The binder in this exercise covers a patch of its target where strands, helices and short loops meet. The strands supply a largely hydrophobic floor, and beside it a helical stretch presents tryptophan and tyrosine rings, edged by charged side chains. The target is an ArsR family transcriptional regulator from Nocardioidaceae, possibly just one domain of it, and the binder is a nanobody.

Target sequence: MLLPILRSQLQGEVLALTYLNPDAEYSITELAKLIGASVKSTHHEVSRLVDGGLLLDRRLGTSRMVKAAPDTVLARPLTDLLAVTYGPLPVLTRALATVPGIDLAFIYGSWAARYHGEAGPVPADVDVLVVGTPDRDDLDDQAHEAERILRREVNIRRVRPQAWYESDDPFLSTVRTRPMVPLAIKADGSDQS

Starting nanobody: QVQLQESGGGLVQAGGSLRLSCAASGRTFRLYNAGWFRQAPGKEREFVATITLPKGTTYYTDSVKGRFTISRDNAKNTVYLQMNSLKPDDTAVYYCAAYLPEPDPDGLERFANYWGQGTQVTVSS

This is the structural model for those sequences.
């Protein structure tokens, strides 16, 4: 678990998504989709956080909309903690969603290992593999923006699809056999003209 | 986005053979590992076979080794399960799956762990 003082990784993901985009509101269904969790478990976690004053909610029609609680005294320290722990997931997902040509993206390396419970120090950087044909300058721009928000080095490596599914290059072989954490990015295969 | 559709299930005599097909939509399917799982009535879904990137290395559950063969045709965007020497214990709904090598242990998924709808295989004595 990336931050074992939390009740769950789901709690960390909900907090990171909301506090690292504090002006945004989400329905429960949107949160569950972005995190890759069930609507039921997401609803339960959101309700606990609202009851604890860490999220704000309101009704918009039939939807429950939630956001970070910006006026709590915990907002700044919680945001800083989440940026260095769960922050890479919502920040990189949002950043890479603006880049065309991505078929698959995920975090690998020590951050992904810590996320999956391997012991070790807090990683100094975040390593991202992007499979597809995105423009390198677009990826560099998003890496720099993510570094500003996360206060950590973000290394994005681009790999062509054929290399990912055919090559036994030693680097790719290592990535495939070690922990990884997928980024919930719309695959370009569904966006082709 | 990957959508998976199984076919080739049916009723077969013990000792017989079936070939299951899993047709995938979307060009990103070949970027994933592929596998077959099965669920018998009253049991949990269990792993049957997988074919992994990059070399198509295969792994099988012990009860099907030597009888089942998984294969993949990237040109047809399809994964197959050749099932020989079928036994009544092989009776189940068979599911095709596409997945990355390390699923999220907390059940959080970033790329859909894509599943087909399943195809029924019934082996009679």
């Amino acid at each position: 678990m990336l931050l074992p003082i939390l009740r769950s990784q789901l709690q960390g993901e909900v907090l990171a998504l909301t506090y690292l985009n504090p002006d945004a509101e989400y329905s429960i269904t949107e949160l569950a989709k972005l995190i890759g969790a069930s609507v039921k478990s997401t609803h339960h976690e959101v309700s606990r956080l609202v009851d604890g004053g860490l999220l704000l909610d309101r009704r918009l029609g039939t939807s429950r909309m939630v956001k970070a609680a910006p006026d709590t005294v915990l907002a700044r320290p919680l945001t800083d903690l989440l940026a260095v722990t769960y922050g890479p997931l919502p920040v990189l997902t949002r950043a890479l969603a603006t880049v065309p040509g991505i078929d698959l993206a995920f975090i690998y390396g020590s951050w992904a290992a810590r996320y999956h419970g391997e012991a070790g120090p807090v990683p100094a950087d975040v390593d991202v593999l992007v499979v597809g044909t995105p423009d390198r300058d677009d990826l560099d721009d998003q890496a720099h923006e993510a570094e500003r928000i996360l206060r950590r080095e973000v290394n994005i490596r681009r790999v062509r699809p054929q290399a990912w599914y055919e090559s036994d290059d030693p680097f790719l072989s290592t990535v495939r056999t070690r922990p990884m954490v997928p980024l919930a990015i719309k695959a370009d295969g569904s966006d082709q003209s | 986005q990957v959508q998976l559709q199984e076919s080739g299930g049916g009723l077969v005599q013990a000792g017989g053979s079936l070939r299951l097909s899993c047709a995938a939509s979307g060009r990103t399917f070949r970027l994933y590992n592929a596998g077959w799982f099965r669920q018998a009535p009253g049991k949990e879904r269990e792993f049957v076979a997988t074919i992994t990137l990059p070399k198509g290395t295969t792994y099988y559950t012990d009860s099907v080794k030597g009888r089942f063969t998984i294969s993949r045709d990237n040109a047809k965007n399809t994964v197959y399960l050749q099932m020989n020497s079928l036994k009544p214990d092989d009776t189940a709904v068979y599911y095709c799956a596409a997945y990355l090598p390390e699923p999220d242990p907390d059940g959080l998924e970033r790329f859909a762990n894509y599943w087909g709808q399943g195809t029924q295989v019934t082996v009679s004595s």

Every structure and every effect on binding described here is inferred by computation, and none is observed in an experiment. Residues are numbered sequentially along each chain, without an antibody numbering scheme.

At the start, the nanobody uses all three of its binding loops. CDR1 lies against the target's Asp103, Leu104, Val131, Pro161, Trp164 and Tyr165. CDR2 meets target residues Tyr165 through Asp168, along with Arg176, and CDR3 reaches target Leu104, Arg176, Met180 and Pro182. Each step mutates the best design so far, called the parent, and is compared with it. All mutations are in the nanobody.

## Step 1: Leu31Trp

Leu31, in CDR1, nestles among the target's Asp103, Leu104, Val131, Pro161, Trp164 and Tyr165, and makes a backbone hydrogen bond to Trp164. The mutation replaces it with the largest aromatic side chain.

The modelled interaction gets much weaker, and the parent is kept. The variant has no reliable placement on the target, so there are no new contacts to read. A likely explanation is that leucine already fits this hollow closely, leaving a rigid indole ring without room.

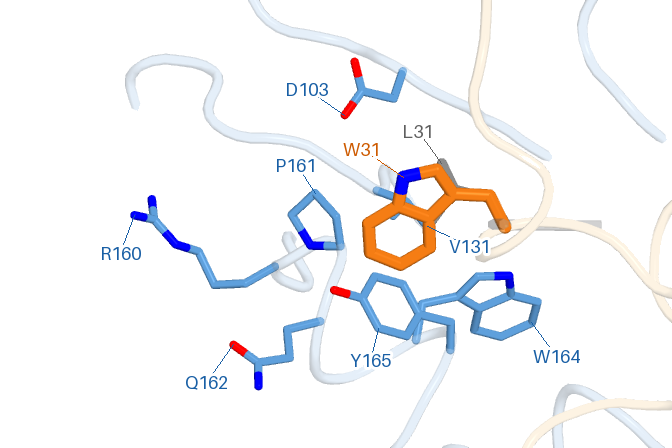
Leu31Trp, with the old side chain in gray, the new one in orange and target residues, including Val131, Pro161, Trp164 and Tyr165, in blue. Only one of the repeated predictions is pictured each time, with dashes for its possible hydrogen bonds; a bond that most other predictions lack is treated as absent in the text.

## Step 2: Phe111Met

Phe111, in CDR3, has no lasting contact with the target. Methionine keeps the position hydrophobic but makes the side chain flexible.

The modelled interface is essentially unchanged, so the parent stays. Met111 rests against target His116, and the nanobody shifts its pose. An added contact does not necessarily bring a net gain.

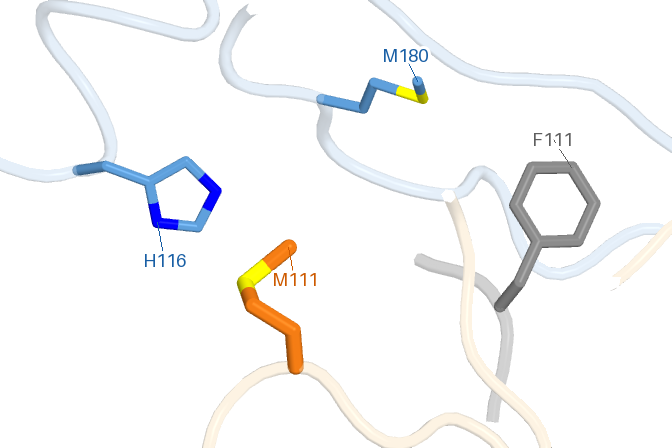
Phe111Met, shown with target His116 and Met180.

## Step 3: Pro54Lys

Pro54, in CDR2, sits against the target's Glu166, Ser167, Asp168 and Arg176. Lysine puts a long, positively charged chain in place of its compact ring.

This is predicted to destabilize the complex severely, and the mutation is dropped. No dependable pose emerges. Although acidic target residues are nearby, the ring's shape and its restraint on the loop backbone probably matter more here than a possible charge pair.

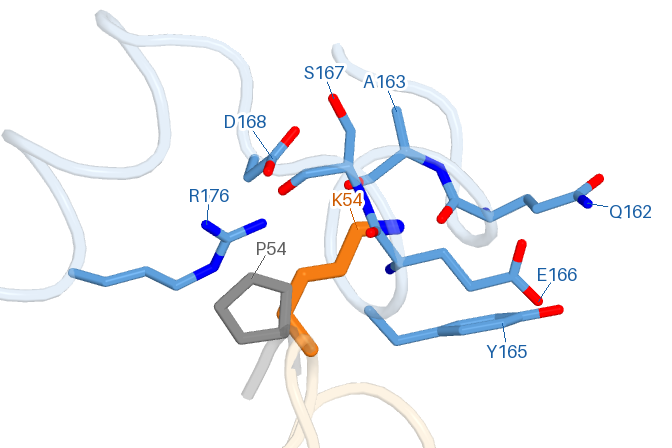
Pro54Lys, shown with target residues including Glu166, Ser167, Asp168 and Arg176.

## Step 4: Pro105Ala

Pro105 lies in a proline-rich stretch of CDR3 and makes no consistent contact with the target. Alanine allows the backbone more freedom.

The modelled interface deteriorates, and the parent stands. Ala105 also stays clear of the target, while over in CDR1, Arg27 loses its salt bridge to target Asp103. A looser CDR3 may alter how the whole nanobody sits, but the local contacts do not explain the result.

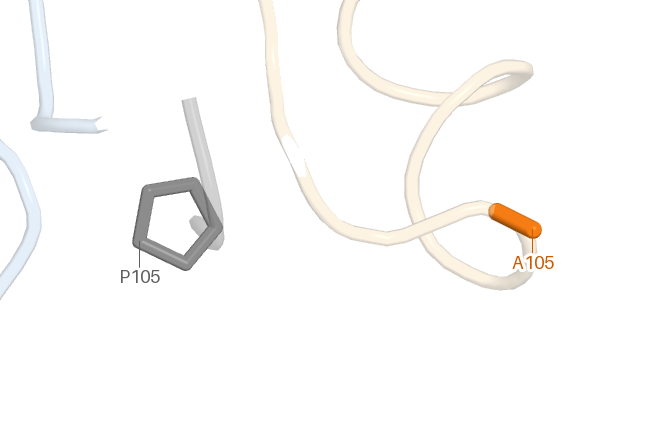
Pro105Ala, with no target residue near enough to draw.

## Step 5: Phe111Asn

Position 111 in CDR3 still holds the phenylalanine that has no stable target contact. This time the replacement is small and polar.

The modelled interaction gets stronger, and this variant becomes the parent. Asn111 makes no steady contact either, so any benefit seems indirect. Since hydrophobic methionine makes no difference here, a polar side chain may better suit the loop's shape or its exposure to water.

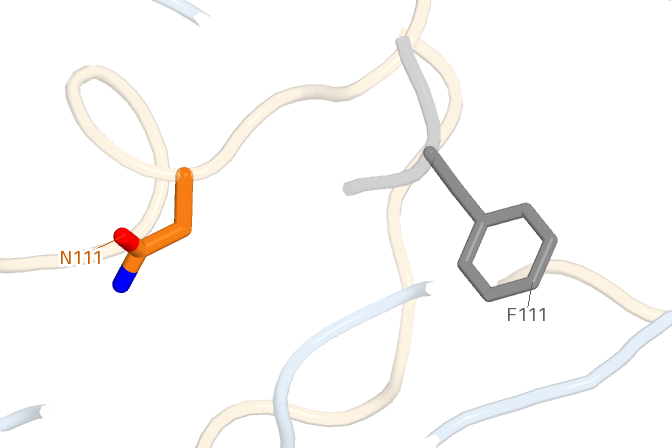
Phe111Asn, with no target residue within drawing range.

## Step 6: Leu31Pro + Leu53Val

Leu31 occupies the hollow by target Val131, Pro161 and Trp164, while Leu53, in CDR2, leans on target Tyr165. Both replacements have a shorter reach.

The pair is predicted to destabilize the complex greatly and is not kept. The model cannot place this nanobody with confidence. Proline may distort CDR1 and valine may fall short of the tyrosine, but their effects cannot be separated.

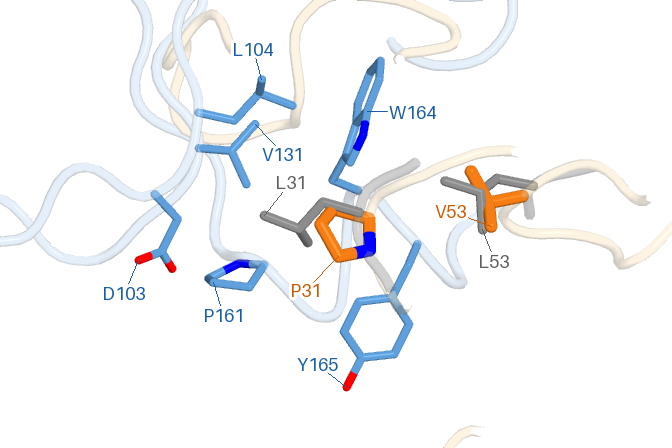
Leu31Pro + Leu53Val, shown with target residues including Val131, Pro161, Trp164 and Tyr165.

## Step 7: Tyr32Pro + Pro54Ala

Tyr32, in CDR1, touches target Leu104, and Pro54 lies along the target's Glu166 to Asp168 and Arg176. One loop gains a proline as the other loses one.

The modelled interface deteriorates sharply, leaving the parent in place. No trustworthy pose is found. Both mutations remove packing surface and change the backbone's options, so either could be responsible.

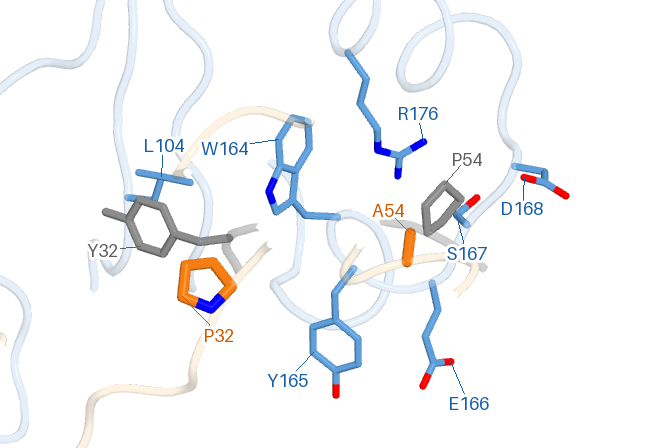
Tyr32Pro + Pro54Ala, shown with target residues including Leu104, Glu166, Asp168 and Arg176.

## Step 8: Arg27Ile + Asn113Gln

Arg27, in CDR1, forms a salt bridge with target Asp103, and Asn113, in CDR3, only grazes target Pro182. The first mutation removes a charge, and the second lengthens an amide side chain by one carbon.

Together they are predicted to stabilize the complex, and both pass into the new parent. Ile27 has no persistent contact, whereas Gln113 now packs against Pro182. In CDR2, Leu53 gains contact with target Trp164, and Lys55 both meets target Glu166 and forms a backbone-to-backbone hydrogen bond with target Tyr165. Meanwhile Thr28 leaves target Asp103, Leu31 leaves target Leu104, and Pro54 leaves target Ser167.

The nanobody appears to settle more closely onto the helical stretch, which may outweigh the lost salt bridge. Neither mutation can be credited alone.

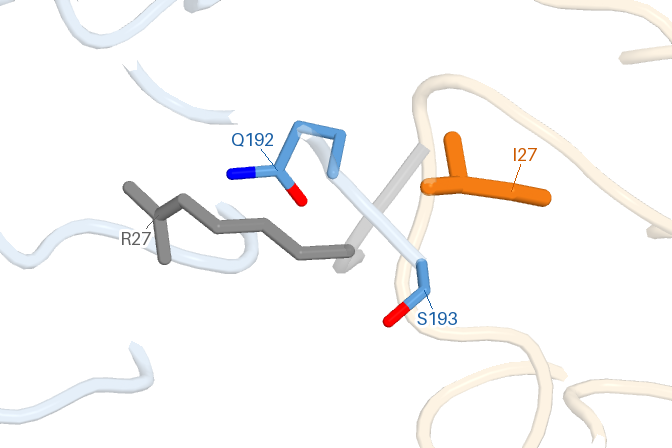
Arg27Ile, shown with target Gln192 and Ser193.

## Step 9: Leu108Ile

Leu108, in CDR3, has no regular contact with the target. Isoleucine is the same size but branches closer to the backbone.

The modelled interaction is about as strong as before, and the parent is retained. Ile108 does not engage the target either, which plausibly explains why the branch point matters so little.

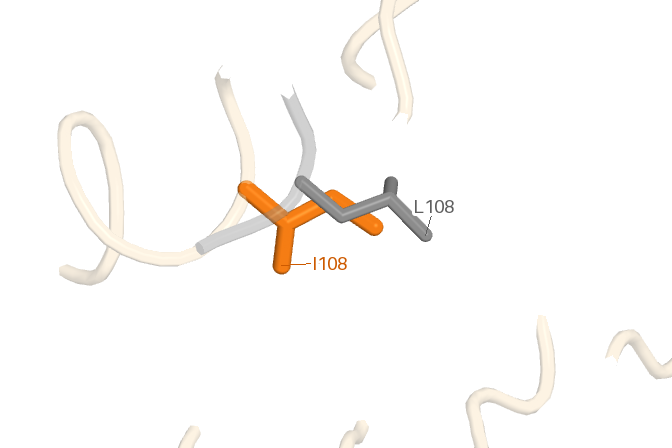
Leu108Ile, with no target residue close enough to appear.

## Step 10: Gly26Trp + Leu31Met

Gly26, at the start of CDR1, makes no steady contact. Leu31 now touches target Asp103, Val131, Pro161 and Trp164, with its backbone hydrogen bond intact. The mutations add bulk at the first site and an unbranched chain at the second.

The modelled interaction gets far weaker, so neither is carried forward. Trp26 reaches target Lys186, and Met31 keeps leucine's contacts while adding target Tyr165. However, Lys55 loses its backbone bond to Tyr165 and its contact with target Glu166, and the framework residue Asn74 loses a hydrogen bond to Tyr165. One or both mutations may push the nanobody off its best seat on the helix.

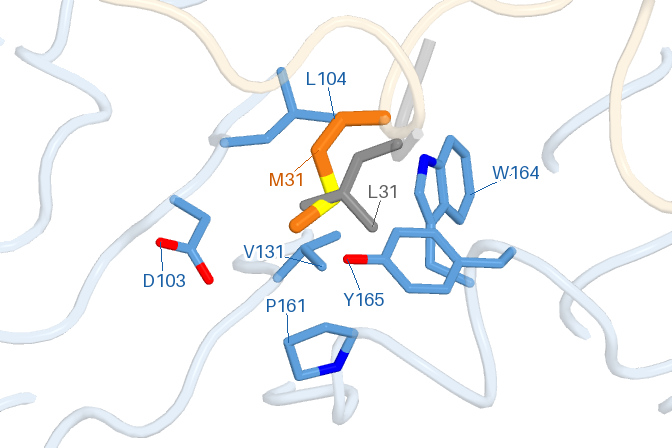
Leu31Met, shown with target residues including Val131, Pro161, Trp164 and Tyr165.

## Step 11: Leu31Ile

Leu31 is again the residue changed, in its hollow among target Asp103, Val131, Pro161 and Trp164. Isoleucine preserves both its volume and its hydrophobicity.

The complex is predicted to be strongly destabilized, and leucine stays. The variant finds no convincing pose. The same swap is neutral at position 108, away from the target, which suggests that this hollow selects for exact shape as well as for a greasy side chain.

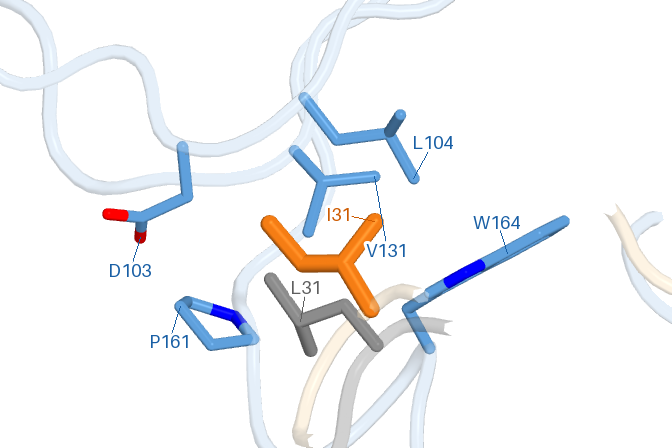
Leu31Ile, shown with target Asp103, Leu104, Val131, Pro161 and Trp164.

## Step 12: Gly107Leu + Leu108Ile

Neither Gly107 nor Leu108 holds a contact with the target. This step gives the glycine a side chain and repeats the isoleucine swap next to it in CDR3.

The modelled interface improves, and the double mutant is the new parent. Both new residues remain off the target, so contacts offer no explanation. Because Leu108Ile alone is neutral, Gly107Leu is the likelier contributor, perhaps by limiting loop flexibility, though it may need its new neighbor.

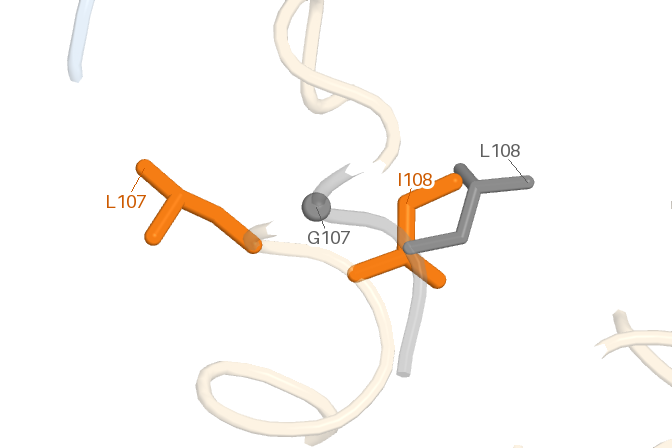
Gly107Leu + Leu108Ile, with no target residue near enough to show.

## Step 13: Arg30Leu + Leu31Pro

In this parent, Arg30 of CDR1 hydrogen-bonds to target Gln162 and lies against target Tyr165. Beside it, Leu31 touches target Asp103, Val131, Pro161 and Trp164.

With both replaced, the modelled interaction gets much weaker, and the parent is kept. Leu30 packs against target Pro161, Gln162 and Tyr165 but cannot make arginine's hydrogen bond. Pro31 retains the backbone bond to Trp164, yet packs only against target Leu104 and Val131. Tyr32 gains a hydrogen bond to the backbone of target Asp103 and Arg72 meets Tyr165, while Asn74 loses its bond to that tyrosine. A poorly filled hollow and the lost polar contacts probably outweigh the gains.

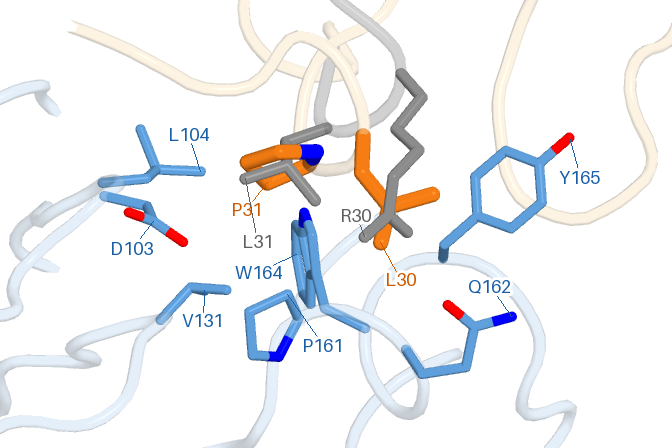
Arg30Leu + Leu31Pro, shown with target residues including Leu104, Val131, Gln162 and Tyr165.

## Step 14: Pro103Phe

The nanobody's Pro103, in CDR3, rests on target Thr177. Phenylalanine offers a larger hydrophobic surface and a freer backbone.

The mutation is predicted to destabilize the complex and is set aside. Phe103 makes no lasting contact with the target. Proline probably holds this turn against the threonine in a way that the larger ring cannot.

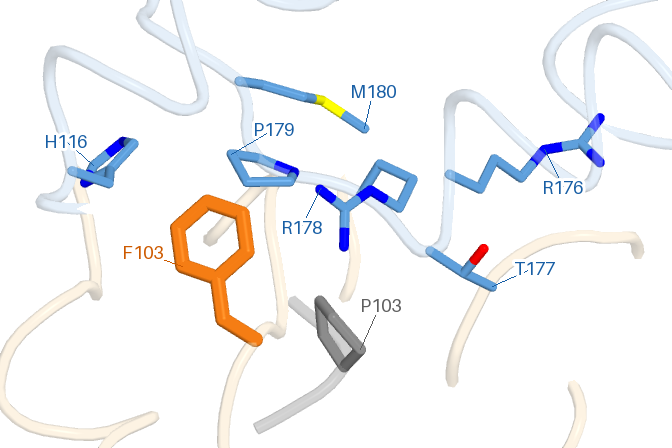
Pro103Phe, shown with target His116 and Arg176 through Met180.

## Step 15: Leu31Phe

Here a single aromatic ring replaces Leu31 among target Asp103, Val131, Pro161 and Trp164.

The modelled interface deteriorates, though not severely, and the parent remains. Phe31 keeps those contacts and the backbone bond, and also touches target Tyr165. Arg30 gains a salt bridge to target Glu166, but Asn74 loses its hydrogen bond to Tyr165. The ring seems to fit only at the cost of disturbing the arrangement around that tyrosine.

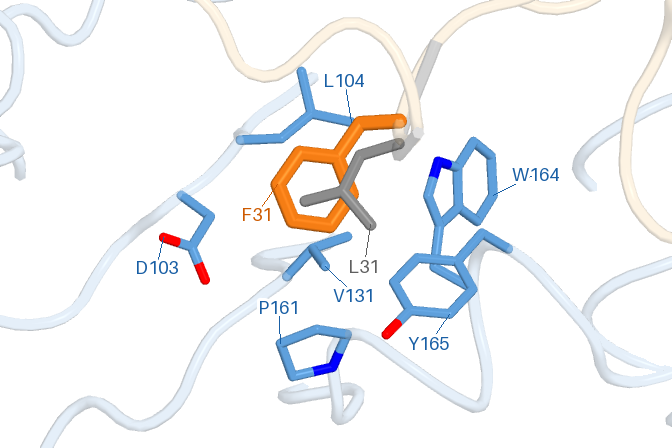
Leu31Phe, shown with target residues including Val131, Pro161, Trp164 and Tyr165.

## Step 16: Arg30Ser + Pro54Asn

Arg30 engages target Gln162 and Tyr165, and Pro54 now sits against target Glu166 and Arg176. Both become small polar residues.

A large destabilization of the complex is predicted, so the parent is unchanged. No pose can be assigned reliably. Serine probably lacks arginine's reach and asparagine lacks proline's rigidity, but the share of each is unknown.

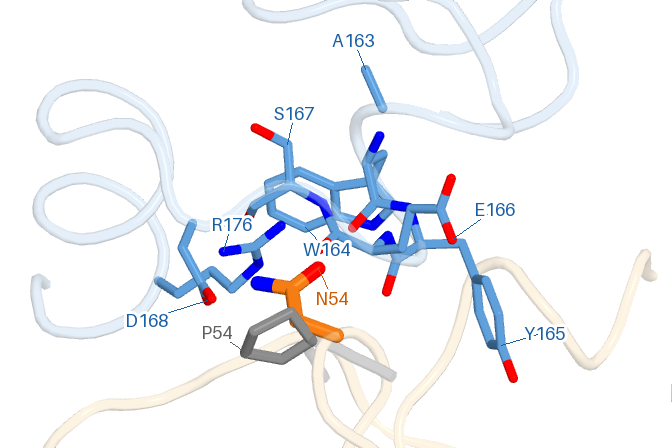
Pro54Asn, shown with target residues including Tyr165, Glu166 and Arg176.

## Step 17: Leu53Trp + Leu100Ile

Leu53 lies against target Trp164 and Tyr165. Leu100, in CDR3, covers target Leu104, Phe106, Met180 and Pro182. One leucine is enlarged and the other is reshaped.

The modelled interaction gets far weaker, and both mutations are discarded. The nanobody has no credible placement. Tryptophan may crowd the target's aromatic rings, or isoleucine may fit the hydrophobic patch poorly, and this step cannot distinguish the two.

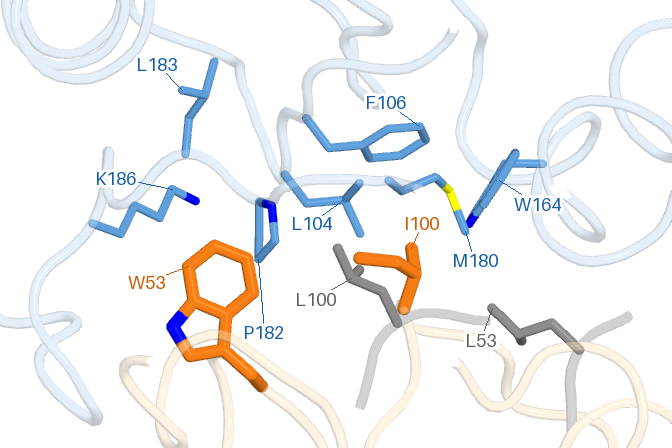
Leu53Trp + Leu100Ile, shown with target residues including Leu104, Phe106, Trp164, Met180 and Pro182.

## What the target wants

The best design is the parent made in step 12, which carries Arg27Ile + Gly107Leu + Leu108Ile + Phe111Asn + Asn113Gln. Its modelled interaction is much stronger than that of the starting nanobody, and its interface is predicted with confidence.

Final nanobody: QVQLQESGGGLVQAGGSLRLSCAASGITFRLYNAGWFRQAPGKEREFVATITLPKGTTYYTDSVKGRFTISRDNAKNTVYLQMNSLKPDDTAVYYCAAYLPEPDPDLIERNAQYWGQGTQVTVSS

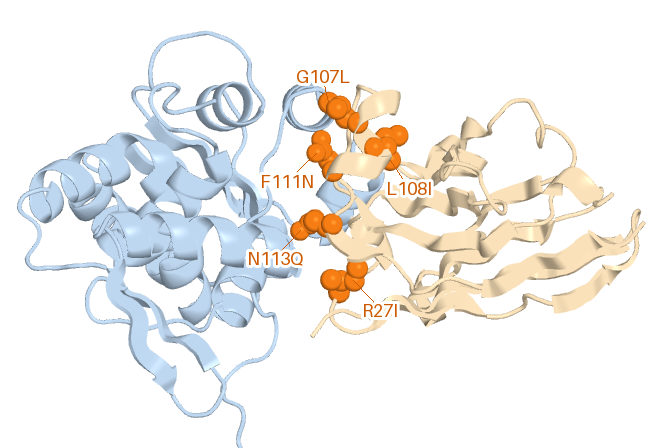
The final complex, with the target in pale blue, the nanobody in pale orange and the side chains that differ from the start as orange spheres.

Above all, the predictions favor leucine at nanobody position 31, fitted among target Asp103, Val131, Pro161 and Trp164. Tryptophan, phenylalanine and isoleucine each do worse there, as do the pairs containing methionine or proline. Around target Tyr165, the favored design holds a network made of the long, hydrogen-bonding Arg30, the aliphatic Leu53, the backbone of Lys55 and the amide of Asn74. Losing the Asn74 bond repeatedly accompanies a weaker modelled interaction.

The predictions also favor compact, rigid prolines at nanobody positions 54, 103 and 105. The nanobody's Tyr32, Leu100 and Pro101 cover the target's hydrophobic surface from Leu104 to Met180 and Pro182, with Gln113 at its edge. These are sensible to keep, although none is tested alone.

The predicted gains come from the margins, mostly from residues with no steady target contact, such as a small polar residue at 111 and the leucine and isoleucine pair at 107 and 108. The salt bridge to target Asp103 appears dispensable. What the predictions discourage is adding bulk or changing branching in the closely fitted core, removing those prolines, and accepting extra contacts at the expense of the hydrogen bonds around target Tyr165.